Biochemist: The target is a DUF1493 family protein from Bacteroidales.

Its sequence is: MDVRNQIIDKLIKAGGFWSYDERSVRRAVSDDQLIEATLIKLDLDDIDRLFEIFSVRKIKSVWLKSMVVQGDYYYSLNRFFAWYYFDIRCPDRYLKSMVTRHLSRLNA

The starting minibinder is: NRARRRRILREVSELLARILAVVAEAEEQEGFISPEKLEALRQLRPWSRRLYRAIRQEVARGNLIHAEAGLDYMAEFYRRRLQ

Co-folded model of the target and the binder:
């Protein structure tokens, strides 16, 4: 079983795809949904496995658009991910600027 | 600062001990819980030790913002998954 399907199996057991039935989820889950759910629901070893099958740029892109833009909701996760996975030295300043940038786009 | 460093080190050590105790309790219940659940809990041992080491490394480097972020993440995981 490949890494993608192993992660999906773990997410199913953790309740990560509550809106899908188990058989259809393997074919219906997008890469973006897989990355987001893994960052939120699974542990560091599973997150490491994402970097085996997706680029850092892809994972960071999903993190920014799906989690960082939520502001305070994922703040503790995002502070850790920023320094630990993405080598961002000043997580709080970075996260604030990304949320500000997002809000500016919505008002455009 | 010295007080902030001491708090982080104490809290991460306490949290590691709580996670390891959860795993040990699950191991005592072998035969009463599913093998899949037991294995998932056992995987928390290396995960929590890895995170503990990373947090302590950031404290040693003086990166208390990073260390506190790691502690908060570890604490959030414990609350969501183990309580």
């Amino acid at each position: 079983m490949d890494v993608r399907n192993q992660i999906i199996d773990k997410l199913i057991k953790a309740g990560g795809f509550w809106s899908y039935d188990e058989r259809s989820v393997r074919r219906a889950v997008s890469d973006d949904q897989l990355i987001e759910a893994t960052l939120i629901k699974l542990d560091l070893d599973d997150i490491d496995r994402l970097f085996e099958i997706f680029s850092v740029r892809k994972i960071k892109s999903v993190w920014l658009k799906s989690m960082v833009v939520q502001g305070d909701y994922y703040y503790s996760l995002n502070r850790f991910f920023a320094w630990y996975y993405f080598d961002i030295r000043c997580p709080d300043r970075y996260l604030k600027s990304m949320v500000t940038r997002h809000l500016s786009r919505l008002n455009a | 600062n010295r007080a902030r460093r001491r708090r982080i080190l104490r809290e991460v050590s306490e949290l590691l001990a709580r996670i390891l105790a959860v795993v040990a309790e699950a191991e005592e219940q072998e035969g009463f819980i599913s093998p899949e659940k037991l294995e998932a809990l056992r995987q928390l041992r290396p995960w929590s030790r890895r995170l503990y080491r990373a947090i302590r490394q950031e404290v040693a480097r003086g990166n208390l913002i990073h260390a506190e972020a790691g502690l908060d993440y570890m604490a959030e995981f414990y609350r969501r998954r183990l309580q």

Structural biologist: All structures and binding outcomes here come from computation, not from laboratory measurement.

Biochemist: What does P46K+W47D do in the binder's second helix?

Structural biologist: It is predicted to strengthen binding greatly. P46 has no stable partner, whereas K46 forms a salt bridge with target D45. W47 rests against target D43 and L44; D47 still touches L44 and adds a hydrogen bond to its backbone, though it sits near the like charges of target D43 and D45. Binder Q43 also picks up those two aspartates, and binder R81 bonds to the backbone of target L42. Removing a proline may help the helix too, but neither substitution can be credited alone. This variant becomes the reference.

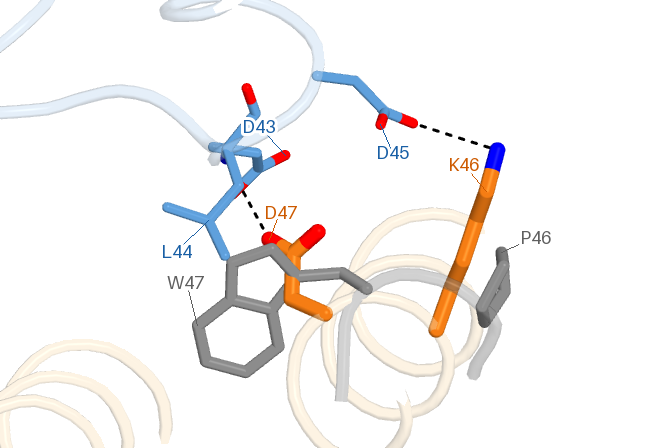
P46K+W47D beside target D43, L44 and D45, with old side chains in gray, new ones in orange and target residues in blue. Here and below, any dashes link polar atoms that lie close in one sampled model; only those that persist from model to model count as bonds in the text.

Biochemist: On that background, what about L51N, a turn further along?

Structural biologist: That is predicted to weaken binding severely. Binder L51 nestles against target L44 and F80, while asparagine only grazes them. The likely cost is putting a polar amide against a greasy surface that offers it little hydrogen bonding. Binder D47 also shifts its side-chain contact from target L44 to D43, and binder R80 loses a bond to the backbone of target I40. L51 stays.

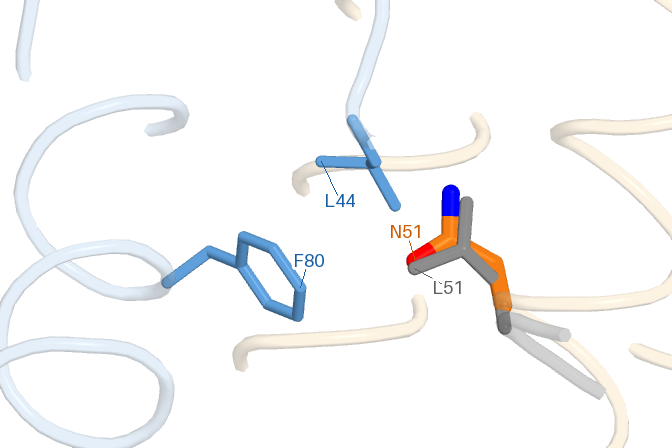
L51N with target L44 and F80.

Biochemist: How does A69I fare, in the binder's third helix?

Structural biologist: It is predicted to boost binding. Alanine reaches only target R79, while isoleucine also meets W83 and P91, suggesting there is room for a larger hydrophobic group. Nearby contacts rearrange: binder L51 and A54 gain target Y84 and W83, respectively, while binder H66 loses its hydrogen bond to W83 and its contact with P91. I69 joins the reference.

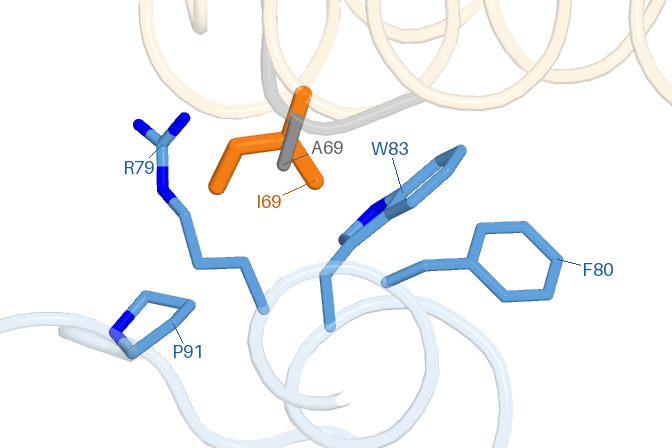
A69I among target R79, F80, W83 and P91.

Biochemist: And E76L+F77Q, further along that helix?

Structural biologist: The pair is predicted to strengthen binding. Binder position 76 trades a hydrogen bond to target S76 for nonpolar contact with target L77. Binder F77 leans on that same leucine, but Q77 hardly reaches it, so the job of covering it seems to pass to L76. Meanwhile, binder Y73 regains target L44, and binder R80 bonds to the backbones of target I40 and K41. The two effects cannot be separated, and both substitutions enter the reference.

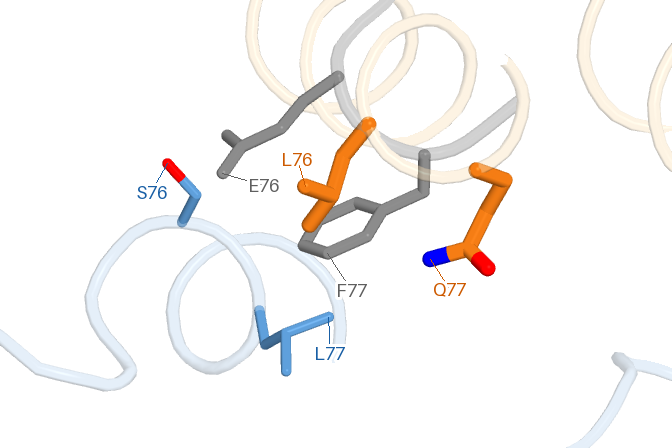
E76L+F77Q next to target S76 and L77.

Biochemist: What happens with I69M+L76E?

Structural biologist: This variant is predicted to diminish binding. M69 retains target R79, W83 and P91 but lacks the contact with F80 that I69 makes in the current reference. E76 returns to hydrogen bonding with target S76 and gives up L77. Both positions lose hydrophobic contact, a plausible cause, though either could dominate. The reference keeps I69 and L76.

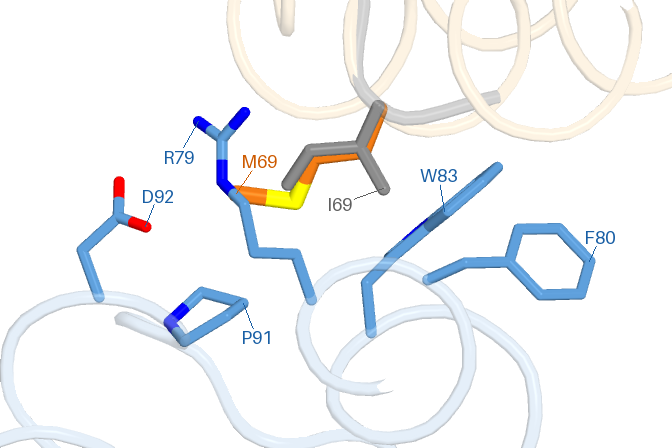
I69M with target R79, F80, W83, P91 and D92.

Biochemist: What about H66A, earlier in the third helix?

Structural biologist: Predicted binding is essentially unchanged. Binder H66 touches target W83 and R89 and hydrogen bonds to the R89 backbone. Alanine keeps only the W83 contact, so the interactions with R89 appear to add little. The reference stays as it is.

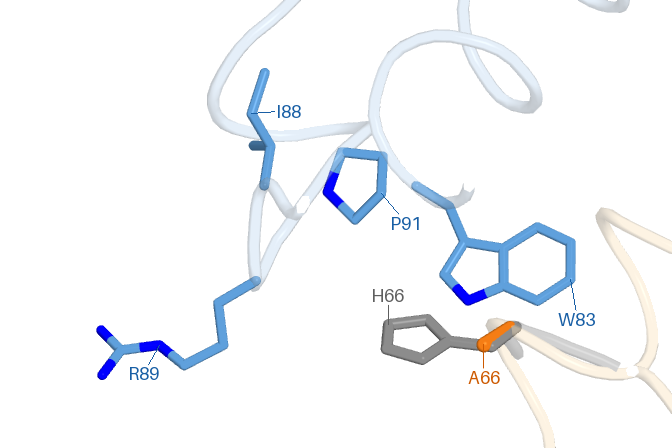
H66A near target W83, I88, R89 and P91.

Biochemist: And R81K, near the binder's C terminus?

Structural biologist: It is predicted to leave binding about the same. In the reference, R81 forms a salt bridge with target D43, and lysine, also positive, preserves it. Binder R80 loses its bond to the backbone of target K41 at no evident cost. R81 is retained.

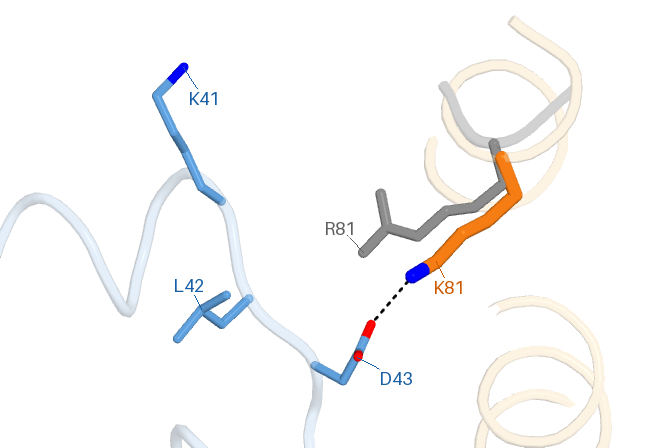
R81K beside target K41, L42 and D43.

Biochemist: What does R81T do at the same position?

Structural biologist: Again, predicted binding holds level. The short, neutral threonine has no lasting contact with the target, so the bridge to target D43 disappears, as does the bond from binder R80 to target K41. That salt bridge therefore looks dispensable, perhaps because water solvates the separated charges nearly as well. The reference is unchanged.

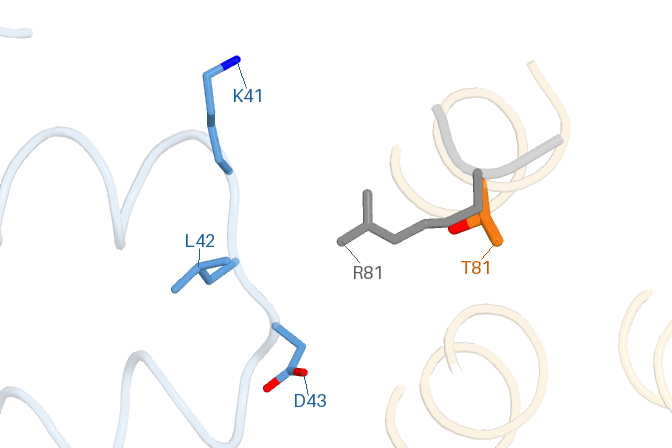
R81T beside target K41, L42 and D43.

Biochemist: How about R50E+Y73H, with a substitution on each of the second and third helices?

Structural biologist: Together they are predicted to weaken binding. Binder R50 forms salt bridges with target D45 and D48 and lies along L44 and Y84. Glutamate keeps a hydrogen bond to Y84 but brings negative charge toward both aspartates. Binder Y73 spans target L44, L77 and F80, whereas the smaller histidine reaches only F80, and binder L76 loses target L77 as well. Repulsion and thinner hydrophobic coverage are both reasonable explanations. Neither substitution is kept.

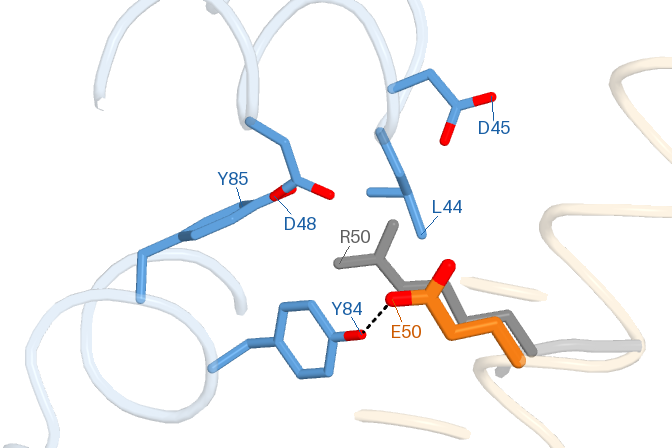
R50E with target L44, D45, D48, Y84 and Y85.

Biochemist: What is the result for H66E?

Structural biologist: Binding is predicted to stay much as it is. Like alanine, glutamate maintains contact with target W83 and lets go of R89. Although it is acidic, it forms no salt bridge with that arginine. The reference keeps H66.

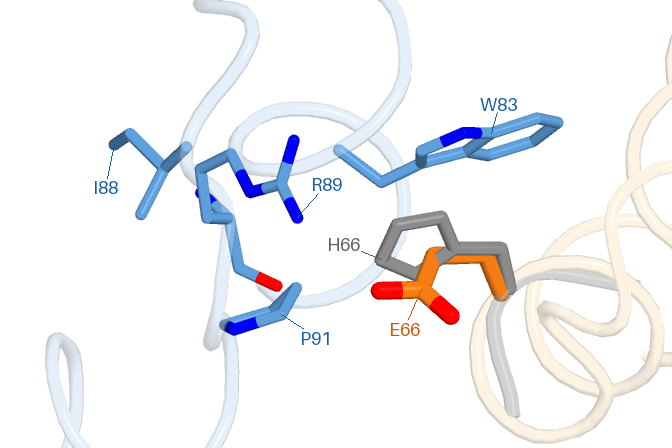
H66E near target W83, I88, R89 and P91.

Biochemist: And I69Q+R81F?

Structural biologist: That combination is predicted to diminish binding sharply. Q69 still meets target R79, W83 and P91, and even hydrogen bonds to W83, but loses F80. F81 gives up the salt bridge with target D43 and finds no replacement. Since R81T loses that bridge harmlessly, a polar group at the largely hydrophobic site around position 69 is the likelier problem. Still, I69Q is not examined alone, and phenylalanine could carry its own penalty. Both are set aside.

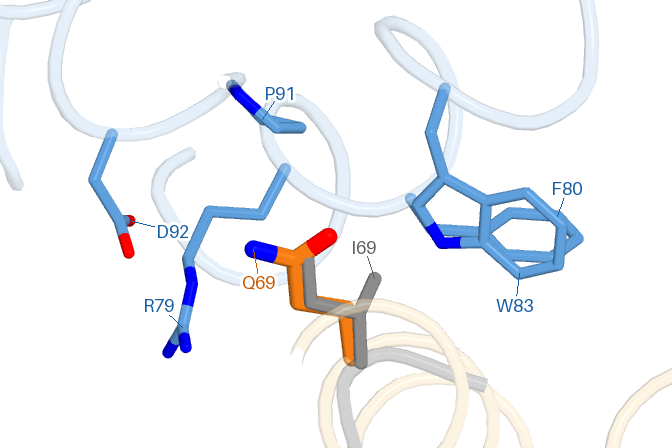
I69Q among target R79, F80, W83, P91 and D92.

Biochemist: What comes of D47I+H66F?

Structural biologist: It is predicted to weaken binding. I47 touches target D43 but loses the contact and backbone hydrogen bond that D47 makes with target L44, and binder Q43 slips off D43. F66 lies against target W83, R89 and P91 without histidine's hydrogen bond. Given the tolerance at position 66, I suspect that losing L44 outweighs any relief from charge repulsion, although a paired change cannot establish that. The reference stands.

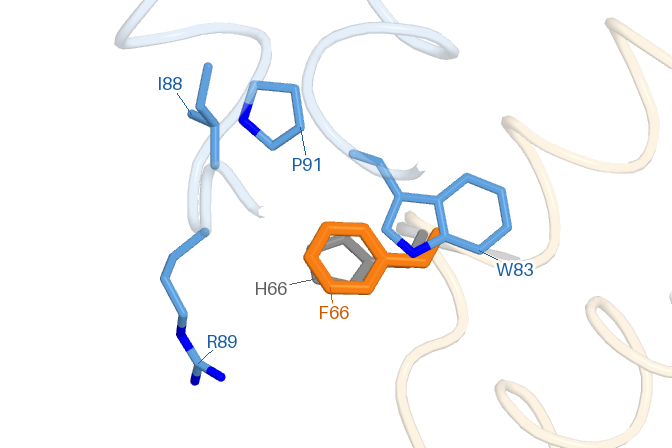
H66F with target W83, I88, R89 and P91.

Biochemist: How does D47E+R80V compare?

Structural biologist: No appreciable change in binding is predicted. E47 preserves both the contact with target L44 and the bond to its backbone, which fits the idea that these matter. V80 abandons arginine's bonds to the backbones of target I40 and K41, while binder Q43 and R81 lose their links to the target's aspartates. Those interactions seem expendable, unless E47 compensates for them. Neither substitution is carried forward.

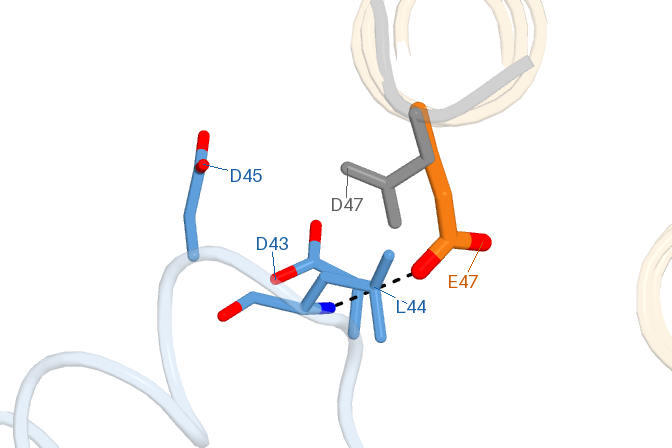
D47E beside target D43, L44 and D45.

Biochemist: What about H66W?

Structural biologist: Predicted binding is comparable to the reference. Tryptophan reproduces histidine's contacts with target W83 and R89, including the backbone hydrogen bond. The larger ring finds no additional partner, and H66 remains.

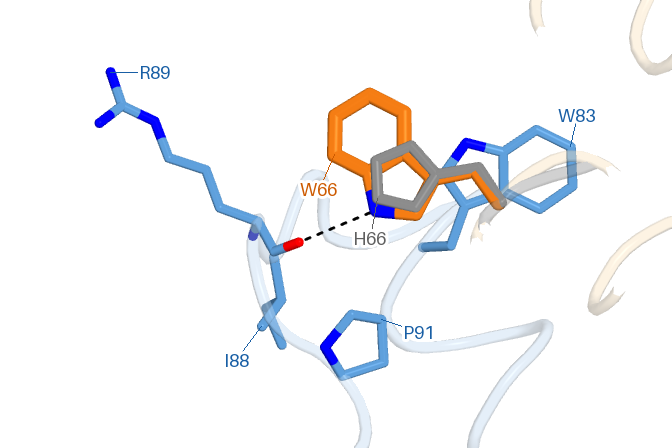
H66W near target W83, I88, R89 and P91.

Biochemist: And F32Y+H66E?

Structural biologist: This is predicted to make little difference to binding. Position 32 lies in a binder loop, where neither aromatic residue consistently reaches the target. E66 behaves as it does alone, holding target W83 and releasing R89. The variant is not adopted.

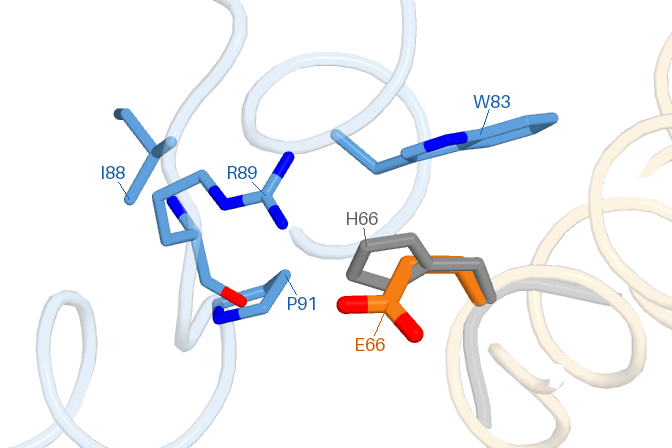
H66E with target W83, I88, R89 and P91.

Biochemist: What does Q29N+H66E give?

Structural biologist: Binding is expected to be about the same. Position 29, in the binder's first helix, makes no persistent target contact with either amide. E66 again touches only target W83, and binder R80 loses its bond to target K41 without apparent consequence. The reference does not change.

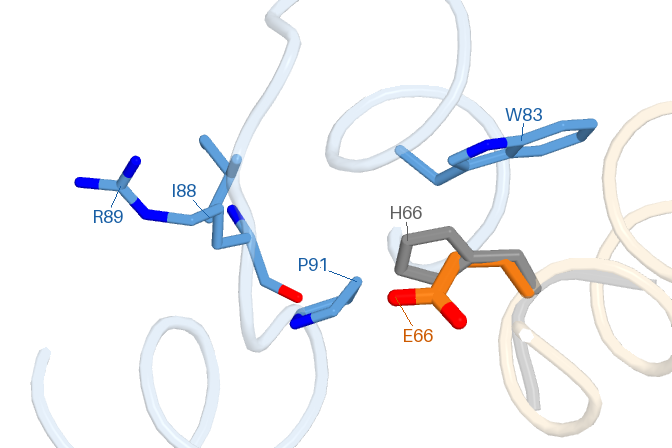
H66E alongside target W83, I88, R89 and P91.

Biochemist: Which design ranks highest overall?

Structural biologist: The reference carrying P46K+W47D+A69I+E76L+F77Q. Relative to the start, this set is predicted to strengthen binding greatly, and the interface is modelled with confidence.

Its sequence is: NRARRRRILREVSELLARILAVVAEAEEQEGFISPEKLEALRQLRKDSRRLYRAIRQEVARGNLIHAEIGLDYMALQYRRRLQ

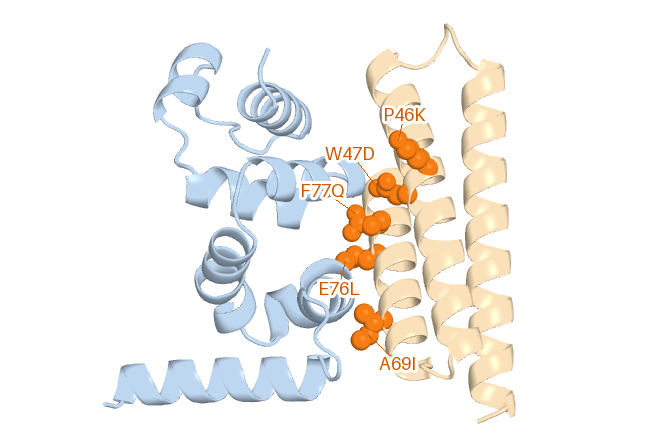
The whole final complex, with the target in pale blue, the binder in pale orange and side chains that differ from the start as orange spheres.

Biochemist: So what does this target want from a binder?

Structural biologist: The predictions favor hydrophobic coverage of target L44, L77, F80 and W83 from the binder's second and third helices. The clearest cases are leucine at binder position 51 and isoleucine at 69, each supported by a single substitution. Binder L76 and Y73 fit the same pattern, though their evidence comes from pairs.

Beside that surface, target D45 and D48 appear to favor positive partners, supplied by binder K46 and R50. Position 47 seems best served by a residue that can hydrogen bond to the backbone of target L44, as aspartate and glutamate both do despite the nearby negative charge. Binder E58 and D72 contact target W83 and R79, respectively, but are never varied.

Binder positions 66 and 81 accept quite different side chains, 80 may be similarly forgiving, and conservative changes at 29 and 32 offer no predicted gain. The predictions argue against polar replacements at 51 and probably 69, and, less directly, against an acid at 50 or 76, histidine at 73 and isoleucine at 47.